Substitutions in a minibinder against rat 2-iminobutanoate/2-iminopropanoate deaminase

The target, rat 2-iminobutanoate/2-iminopropanoate deaminase: SSIIRKVISTSKAPAAIGAYSQAVLVDRTIYVSGQIGMDPSSGQLVPGGVAEEAKQALKNLGEILKAAGCDFTNVVKTTVLLADINDFGTVNEIYKTYFQGNLPARAAYQVAALPKGSRIEIEAIAVQGPFTTAGL

The starting binder, 87 residues long: GLSPQELENYFNALLNIMSNPKTKAAMKEAFADEEISFEEFLAKLKKILKEFKLGDYYLEMVEEMKKKVSEEDFKILRDRVHKELRQ

A model of the two together, with the target as the first chain:
């Protein structure tokens, strides 16, 4: 077998410090590590609560996707982890500004705790293009 | 020694820190000595992280680097940092 495995990284998202990679590319599929609302330049969660954290997490995800030759339209699966399920409505309004058209499959649920006390973490799976989207 | 990915991860973290112009300027001044030792490099980095109130994420990185980074790995990181600070 000649399956290609490649680590994807960018300095424009928080560096992976620990036993993980920002993303891993296997053939054309990119598995992106969960992103929290951390500003890479400060190493701190952005202020403003879950809404601002969601925007930063999605910005970080976008940078990692870009490093893999992708954008949000390449995302086929997201998992949205929440510190409080009651934040889902707020998060969803922001999420909708990034994921339009052919929407990814999604799980969203509350967890006991998130890293650094964050209110949200988003992980994603994307597929490098080009591909043709089948009609309904 | 560090794997190539671990070395890249540490360098990307240093690039994260340098992306703020004030922090980059402080690093340029603190690391002017191109032959700075590993111990002195980490001590100065830690001071900068505290001075600019950067998150615990990077302070945890400094402690990890003390344990994992060899002299040979540090020379590579130091050279890359100096090149970045020169723009």
């Amino acid at each position: 077998s000649s399956i290609i495995r490649k680590v994807i990284s960018t300095s424009k998202a928080p560096a992976a410090i620990g036993a993980y990679s920002q993303a891993v590319l296997v053939d054309r599929t990119i598995y992106v590590s969960g992103q929290i609302g951390m500003d890479p330049s400060s190493g701190q969660l952005v202020p403003g609560g879950v809404a601002e954290e969601a925007k930063q997490a999605l910005k970080n995800l976008g940078e990692i996707l870009k490093a893999a030759g992708c954008d949000f339209t390449n995302v086929v699966k997201t998992t949205v982890l929440l510190a409080d399920i009651n934040d889902f409505g707020t998060v969803n309004e922001i999420y909708k500004t990034y994921f339009q058209g052919n929407l990814p499959a999604r799980a969203a649920y509350q967890v006991a705790a998130l890293p650094k006390g964050s209110r949200i973490e988003i992980e994603a799976i994307a597929v490098q293009g080009p591909f043709t989207t089948a009609g309904l | 020694g560090l794997s190539p990915q671990e070395l890249e991860n540490y360098f990307n973290a240093l690039l994260n820190i340098m992306s703020n112009p004030k922090t980059k300027a402080a690093m340029k001044e603190a690391f002017a000595d191109e032959e700075i030792s590993f111990e002195e490099f980490l001590a100065k980095l830690k001071k900068i992280l505290k001075e600019f109130k950067l998150g615990d994420y990077y302070l945890e990185m400094v402690e990890e680097m003390k344990k994992k980074v060899s002299e040979e790995d540090f020379k590579i990181l130091r050279d890359r940092v100096h090149k970045e600070l020169r723009q």

The site consists mostly of two target loops, one running from Ser9 to Gln22 and the other from Met38 to Gln44, with target Val7 and Lys116 nearby. The binder's first helix lies along the first loop, binder loop residues 53 to 55 meet the second, and the binder's fourth helix reaches both. All structures and binding effects here are computed, and none comes from an experiment.

Binder Leu15, in the first helix, rests against target Ser11. What does Leu15→Thr do?

Predicted binding is essentially unchanged, and the starting design stays. Threonine still touches target Ser11, so a smaller side chain seems sufficient. Binder Asn9 also gains a hydrogen bond to the backbone of target Tyr20, with no evident benefit.

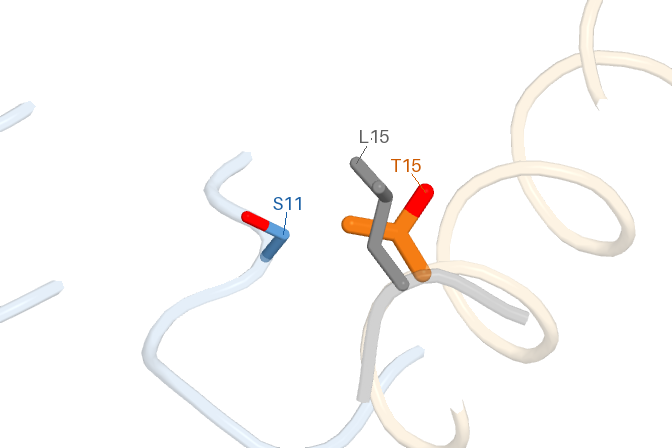
Leu15→Thr beside target Ser11, with the old side chain in gray, the new one in orange and the target in blue. Throughout, dashed lines are the polar contacts of just the one model drawn; the text counts only contacts that most of the models share.

Binder Ala32 sits in a loop and has no lasting contact with the target. How does Ala32→Pro fare?

It is predicted to strengthen binding and is carried forward. Proline makes no steady contact either. The bond from binder Asn9 to target Tyr20 appears again, but it brought no gain in the previous variant, so the contacts do not explain this result. Proline restricts the backbone and may steady the binder's loop.

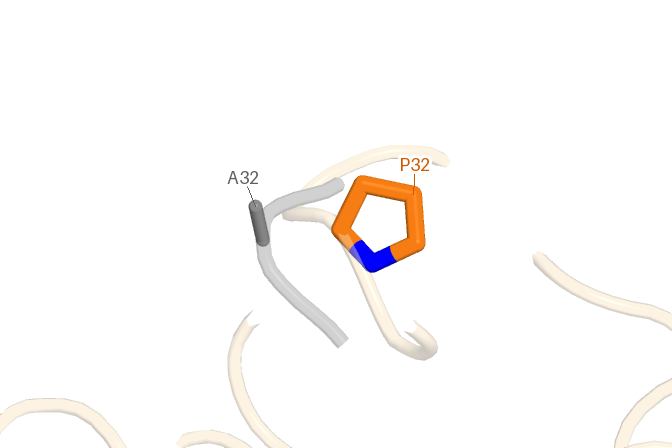
Ala32→Pro, with no target residue near enough to draw.

Binder Asn16 hydrogen-bonds to the backbone of target Ser11, Ala13 and Ala15 and lies against target Pro40. What follows from Asn16→Tyr?

The modelled interaction gets far weaker than in the best design so far, and Asn16 stays. The binder can no longer be placed reliably on the target. Asparagine's compact amide can both donate and accept hydrogen bonds, and a bulky ring probably cannot fit the loop or reproduce that network.

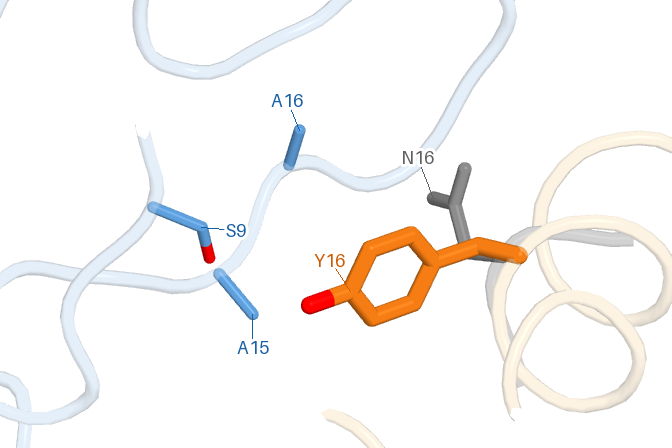
Asn16→Tyr, with the old binder laid onto the new pose and target Ser9, Ala15 and Ala16 shown.

Binder Lys53 uses its backbone to hydrogen-bond with target Gln44. What happens with Lys53→Gly?

Predicted binding stays about level, so lysine remains. Glycine makes the same backbone bond, which suggests that the side chain contributes little. The bond between binder Asn9 and target Tyr20 disappears at no apparent cost.

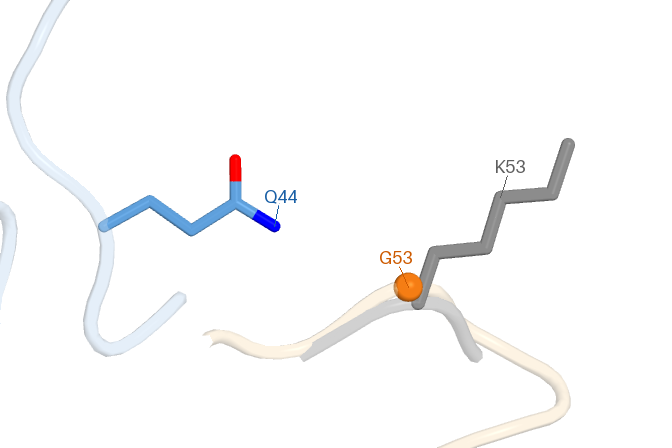
Lys53→Gly next to target Gln44.

Binder Gln5 touches target Val7, while binder Tyr58 lies against target Ile17, Ser42 and Gly43 and hydrogen-bonds to the backbone of target Pro40. What comes of combining Gln5→Asn with Tyr58→Phe?

This variant is predicted to bind much more tightly, and both substitutions join Pro32 in the best design so far. Asn5 keeps the contact with target Val7 and adds a hydrogen bond to target Ser21. Phe58, lacking the hydroxyl, gives up the hydrogen bond and settles against target Ser41, Ser42 and Gly43. The shorter amide may be better placed, or the plain ring may sit more comfortably on the loop, but the credit cannot be divided between them.

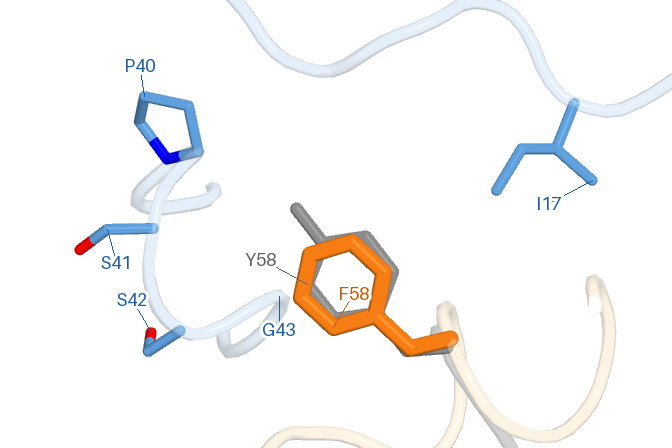
Tyr58→Phe among target Ile17, Pro40, Ser41, Ser42 and Gly43.

Binder Glu29, in the second helix, makes no steady contact with the target. What is the effect of reversing its charge with Glu29→Lys?

The modelled interaction is about as strong as before, and the substitution is not kept. Lysine does not engage the target either, so charge here seems to matter little. Elsewhere, binder Tyr57 loses its hydrogen bond to target Tyr20.

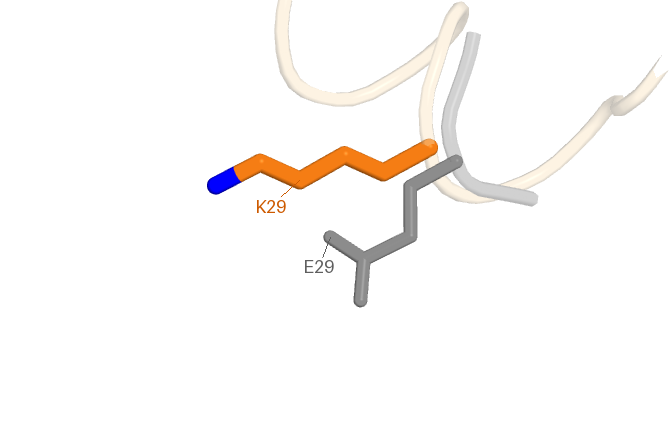
Glu29→Lys, with no target residue in drawing range.

Binder Asn12, in the first helix, now hydrogen-bonds to target Ser9. How does Asn12→Thr compare?

Predicted binding is improved, and Thr12 is carried forward. The hydrogen bond goes, and threonine instead nestles against target Ser11 and Ala15. Its short, branched side chain carries a methyl group, and a close fit against these small residues may be worth more than a polar bond for which water competes.

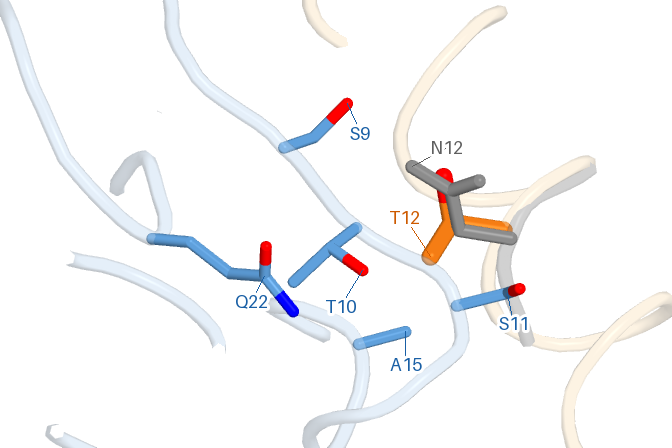
Asn12→Thr with target Ser9, Thr10, Ser11, Ala15 and Gln22.

Binder Glu8 only grazes target Ser9, while binder Asn16 bonds to the backbone of the first target loop and touches target Pro40. What do Glu8→Thr and Asn16→Ser do together?

The pair is predicted to weaken binding, and neither is kept. Thr8 still just brushes target Ser9. Ser16 retains the bond to target Ser11 but not those to target Ala13 and Ala15. Binder Ala13 also loses touch with target Ile17, as does binder Leu15 with target Ser11. Serine is probably too short to span the loop, although the change at position 8 may contribute.

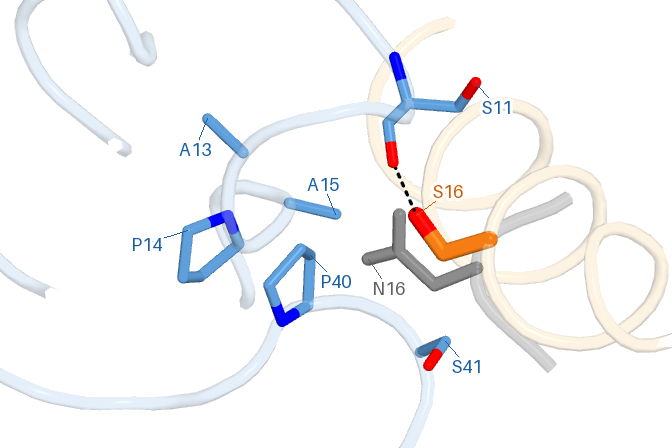
Asn16→Ser with target Ser11, Ala13, Pro14, Ala15, Pro40 and Ser41.

Binder Leu54, a loop residue, leans on target Ser42. What is expected of Leu54→Asn?

It is expected to be a much weaker binder, so leucine stays. No dependable arrangement of the complex emerges, leaving no new contacts to interpret. Asparagine is close to leucine in size but polar, which suggests that hydrophobic character helps to seat or shape this binder loop.

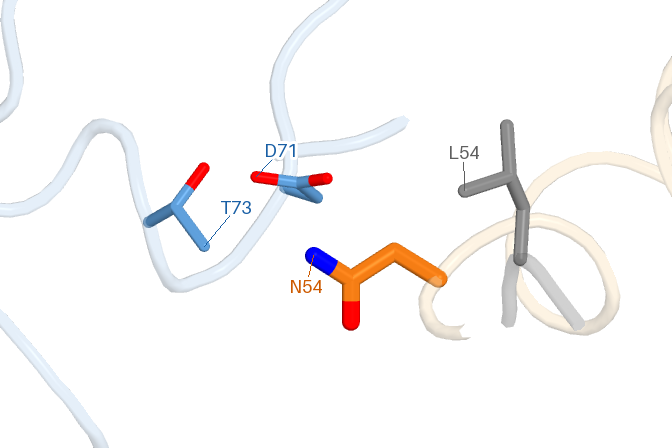
Leu54→Asn, with the old binder superimposed on the new pose and target Asp71 and Thr73 shown.

Binder Glu64, in the fourth helix, lightly touches target Ile17 and Gly18. Where does Glu64→Ile lead?

Predicted binding hardly moves, and glutamate is retained. Isoleucine makes only glancing contact with target Ile17, so this position is probably too peripheral for a hydrophobic side chain to bury much surface.

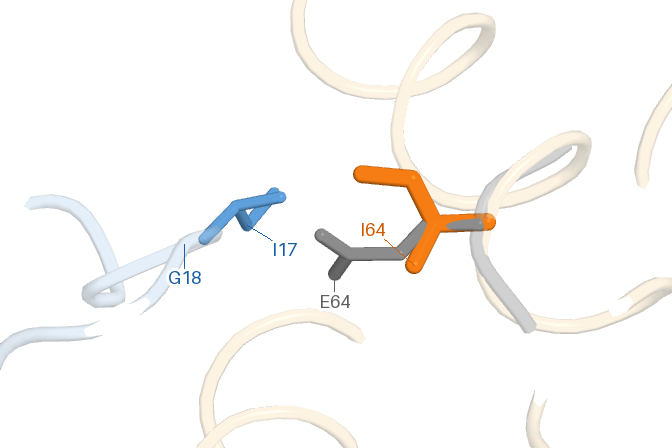
Glu64→Ile near target Ile17 and Gly18.

Binder Asn5 touches target Val7 and hydrogen-bonds to target Ser21, while binder Phe11 has no steady target contact. How does a variant with Asn5→Glu and Phe11→Tyr fare?

It is predicted to bind more weakly than the best design so far and is set aside. Glu5 still meets target Val7 but lacks the bond to target Ser21, and Tyr11 gains no lasting contact. Glutamine at position 5 lacked that bond too, so the longer side chains may be poorly placed for it. An effect of Tyr11 cannot be excluded.

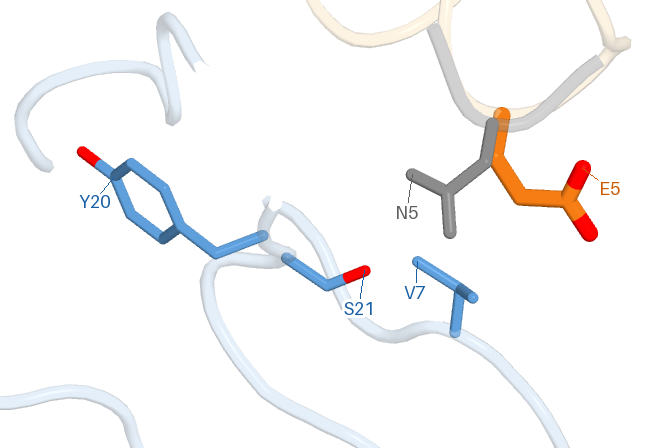
Asn5→Glu with target Val7, Tyr20 and Ser21.

Binder Gly55 pairs with target Ser42 through a hydrogen bond between their backbones. What does Gly55→Gln do?

Predicted binding is sharply reduced, and glycine stays. The backbone bond is gone, and glutamine merely skims target Ser42, Gly43 and Gln44. Binder Tyr57 loses its bond to the backbone of target Ile17. It now touches target Gly43, and binder Glu8 bonds to target Ser9, but these do not compensate. Glycine probably permits a close approach or a backbone turn that glutamine hinders.

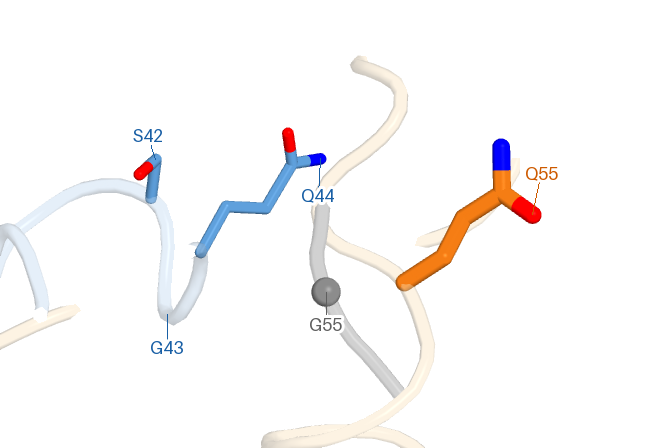
Gly55→Gln beside target Ser42, Gly43 and Gln44.

Binder Leu54 rests on target Ser42 in the best design so far. What happens with Leu54→Lys?

The modelled interaction gets much weaker, and the substitution is dropped. Lysine keeps the contact with target Ser42 and even adds a hydrogen bond to the backbone of target Ser41, but binder Tyr57 loses its bond to target Ile17. Both polar replacements fare badly, so leucine's hydrophobic bulk may help position the loop and the neighbouring helix. An added hydrogen bond need not mean a better design.

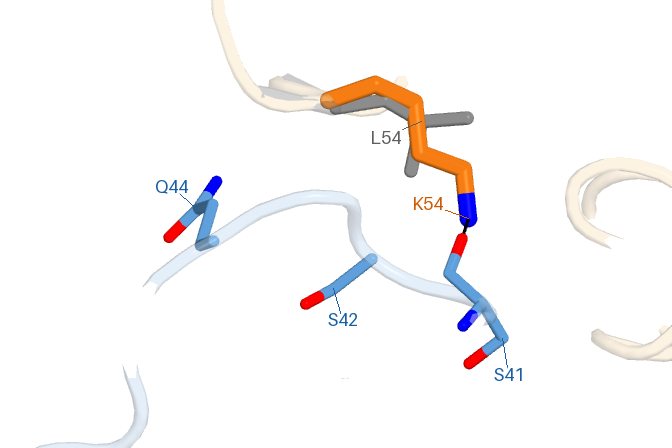
Leu54→Lys with target Ser41, Ser42 and Gln44.

Binder Thr23 lies in the second helix, without lasting target contact. What follows from Thr23→Tyr?

The substitution is predicted to weaken binding greatly and is not kept. The binder's position on the target becomes uncertain. No direct contact accounts for this, but the large ring may disturb how the binder's helices fit together.

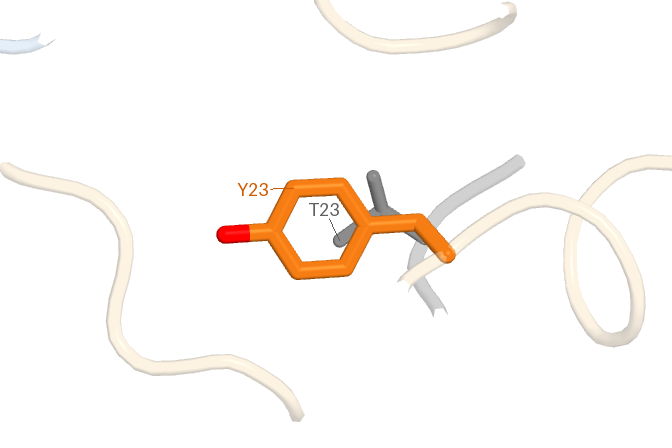
Thr23→Tyr, with the old binder overlaid on the new pose and no target residue close enough to show.

Binder Thr12 fits against target Ser11 and Ala15, while binder Lys24 has no steady target contact. What results from Thr12→Asn together with Lys24→Arg?

This variant is expected to be a weaker binder, so Thr12 and Lys24 remain. Asn12 regains the bond to target Ser9 and touches target Ser11, but misses target Ala15. Arg24 makes no lasting contact. Binder Asn9 loses its bond to target Ala16, and binder Ala13 its contact with target Ile17. The result agrees with the earlier advantage of threonine on its own, though arginine's share is unknown.

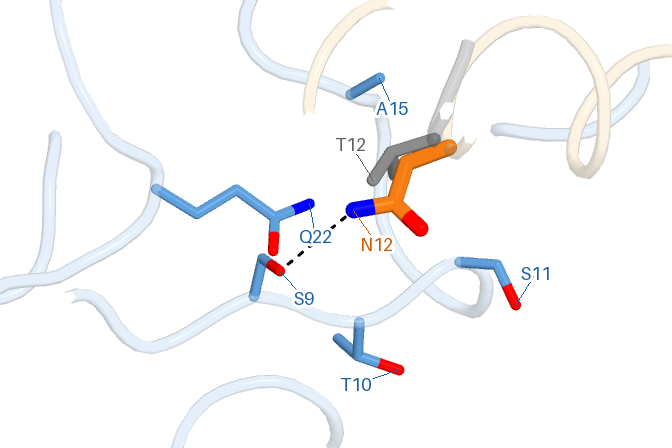
Thr12→Asn with target Ser9, Thr10, Ser11, Ala15 and Gln22.

Binder Phe58 now lies against target Ser42 and Gly43. How does Phe58→Thr compare?

It is predicted to bind far more weakly, and phenylalanine stays. The complex has no trustworthy arrangement. Tyrosine and phenylalanine both support a defined interface here, which suggests that the target loop needs a broad ring surface that threonine cannot supply.

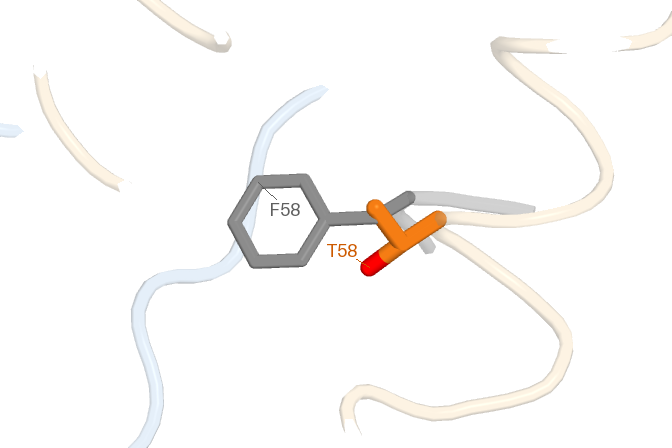
Phe58→Thr, with the old binder laid over the new pose and no target residue near enough to draw.

The best design overall carries Gln5→Asn, Asn12→Thr, Ala32→Pro and Tyr58→Phe. It is predicted to bind much more tightly than the starting design, and its interface is modelled with moderate confidence.

Its sequence: GLSPNELENYFTALLNIMSNPKTKAAMKEAFPDEEISFEEFLAKLKKILKEFKLGDYFLEMVEEMKKKVSEEDFKILRDRVHKELRQ

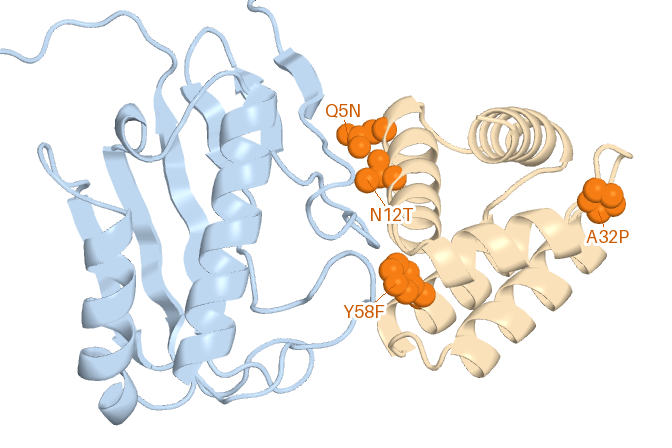
The final complex, with the target in pale blue, the binder in pale orange and the side chains that differ from the start as orange spheres.

Against this target, the predictions favor a binder that fits closely to the two loops and hydrogen-bonds to their backbones. In the binder's first helix, that means asparagine at 16 to bridge the first loop and threonine at 12 to fit against target Ser11 and Ala15. Asparagine at 5, reaching target Ser21, and phenylalanine at 58, covering the second loop, are favored as a pair. The binder loop does best with hydrophobic leucine at 54 and glycine at 55. Binder Ala13, Tyr57 and Met61 gather around target Ile17, binder Asn9 bonds to the first loop, and binder Glu60 forms a salt bridge with target Lys116, though none of these positions is varied. Away from the interface, proline is favored at 32.

The predictions argue against a bulky residue at binder position 16, and probably a shorter one, as well as polar residues at 54, a long side chain at 55, a small one at 58 and a large ring at 23. The substitutions tried at 15, 29, 53 and 64 make little predicted difference.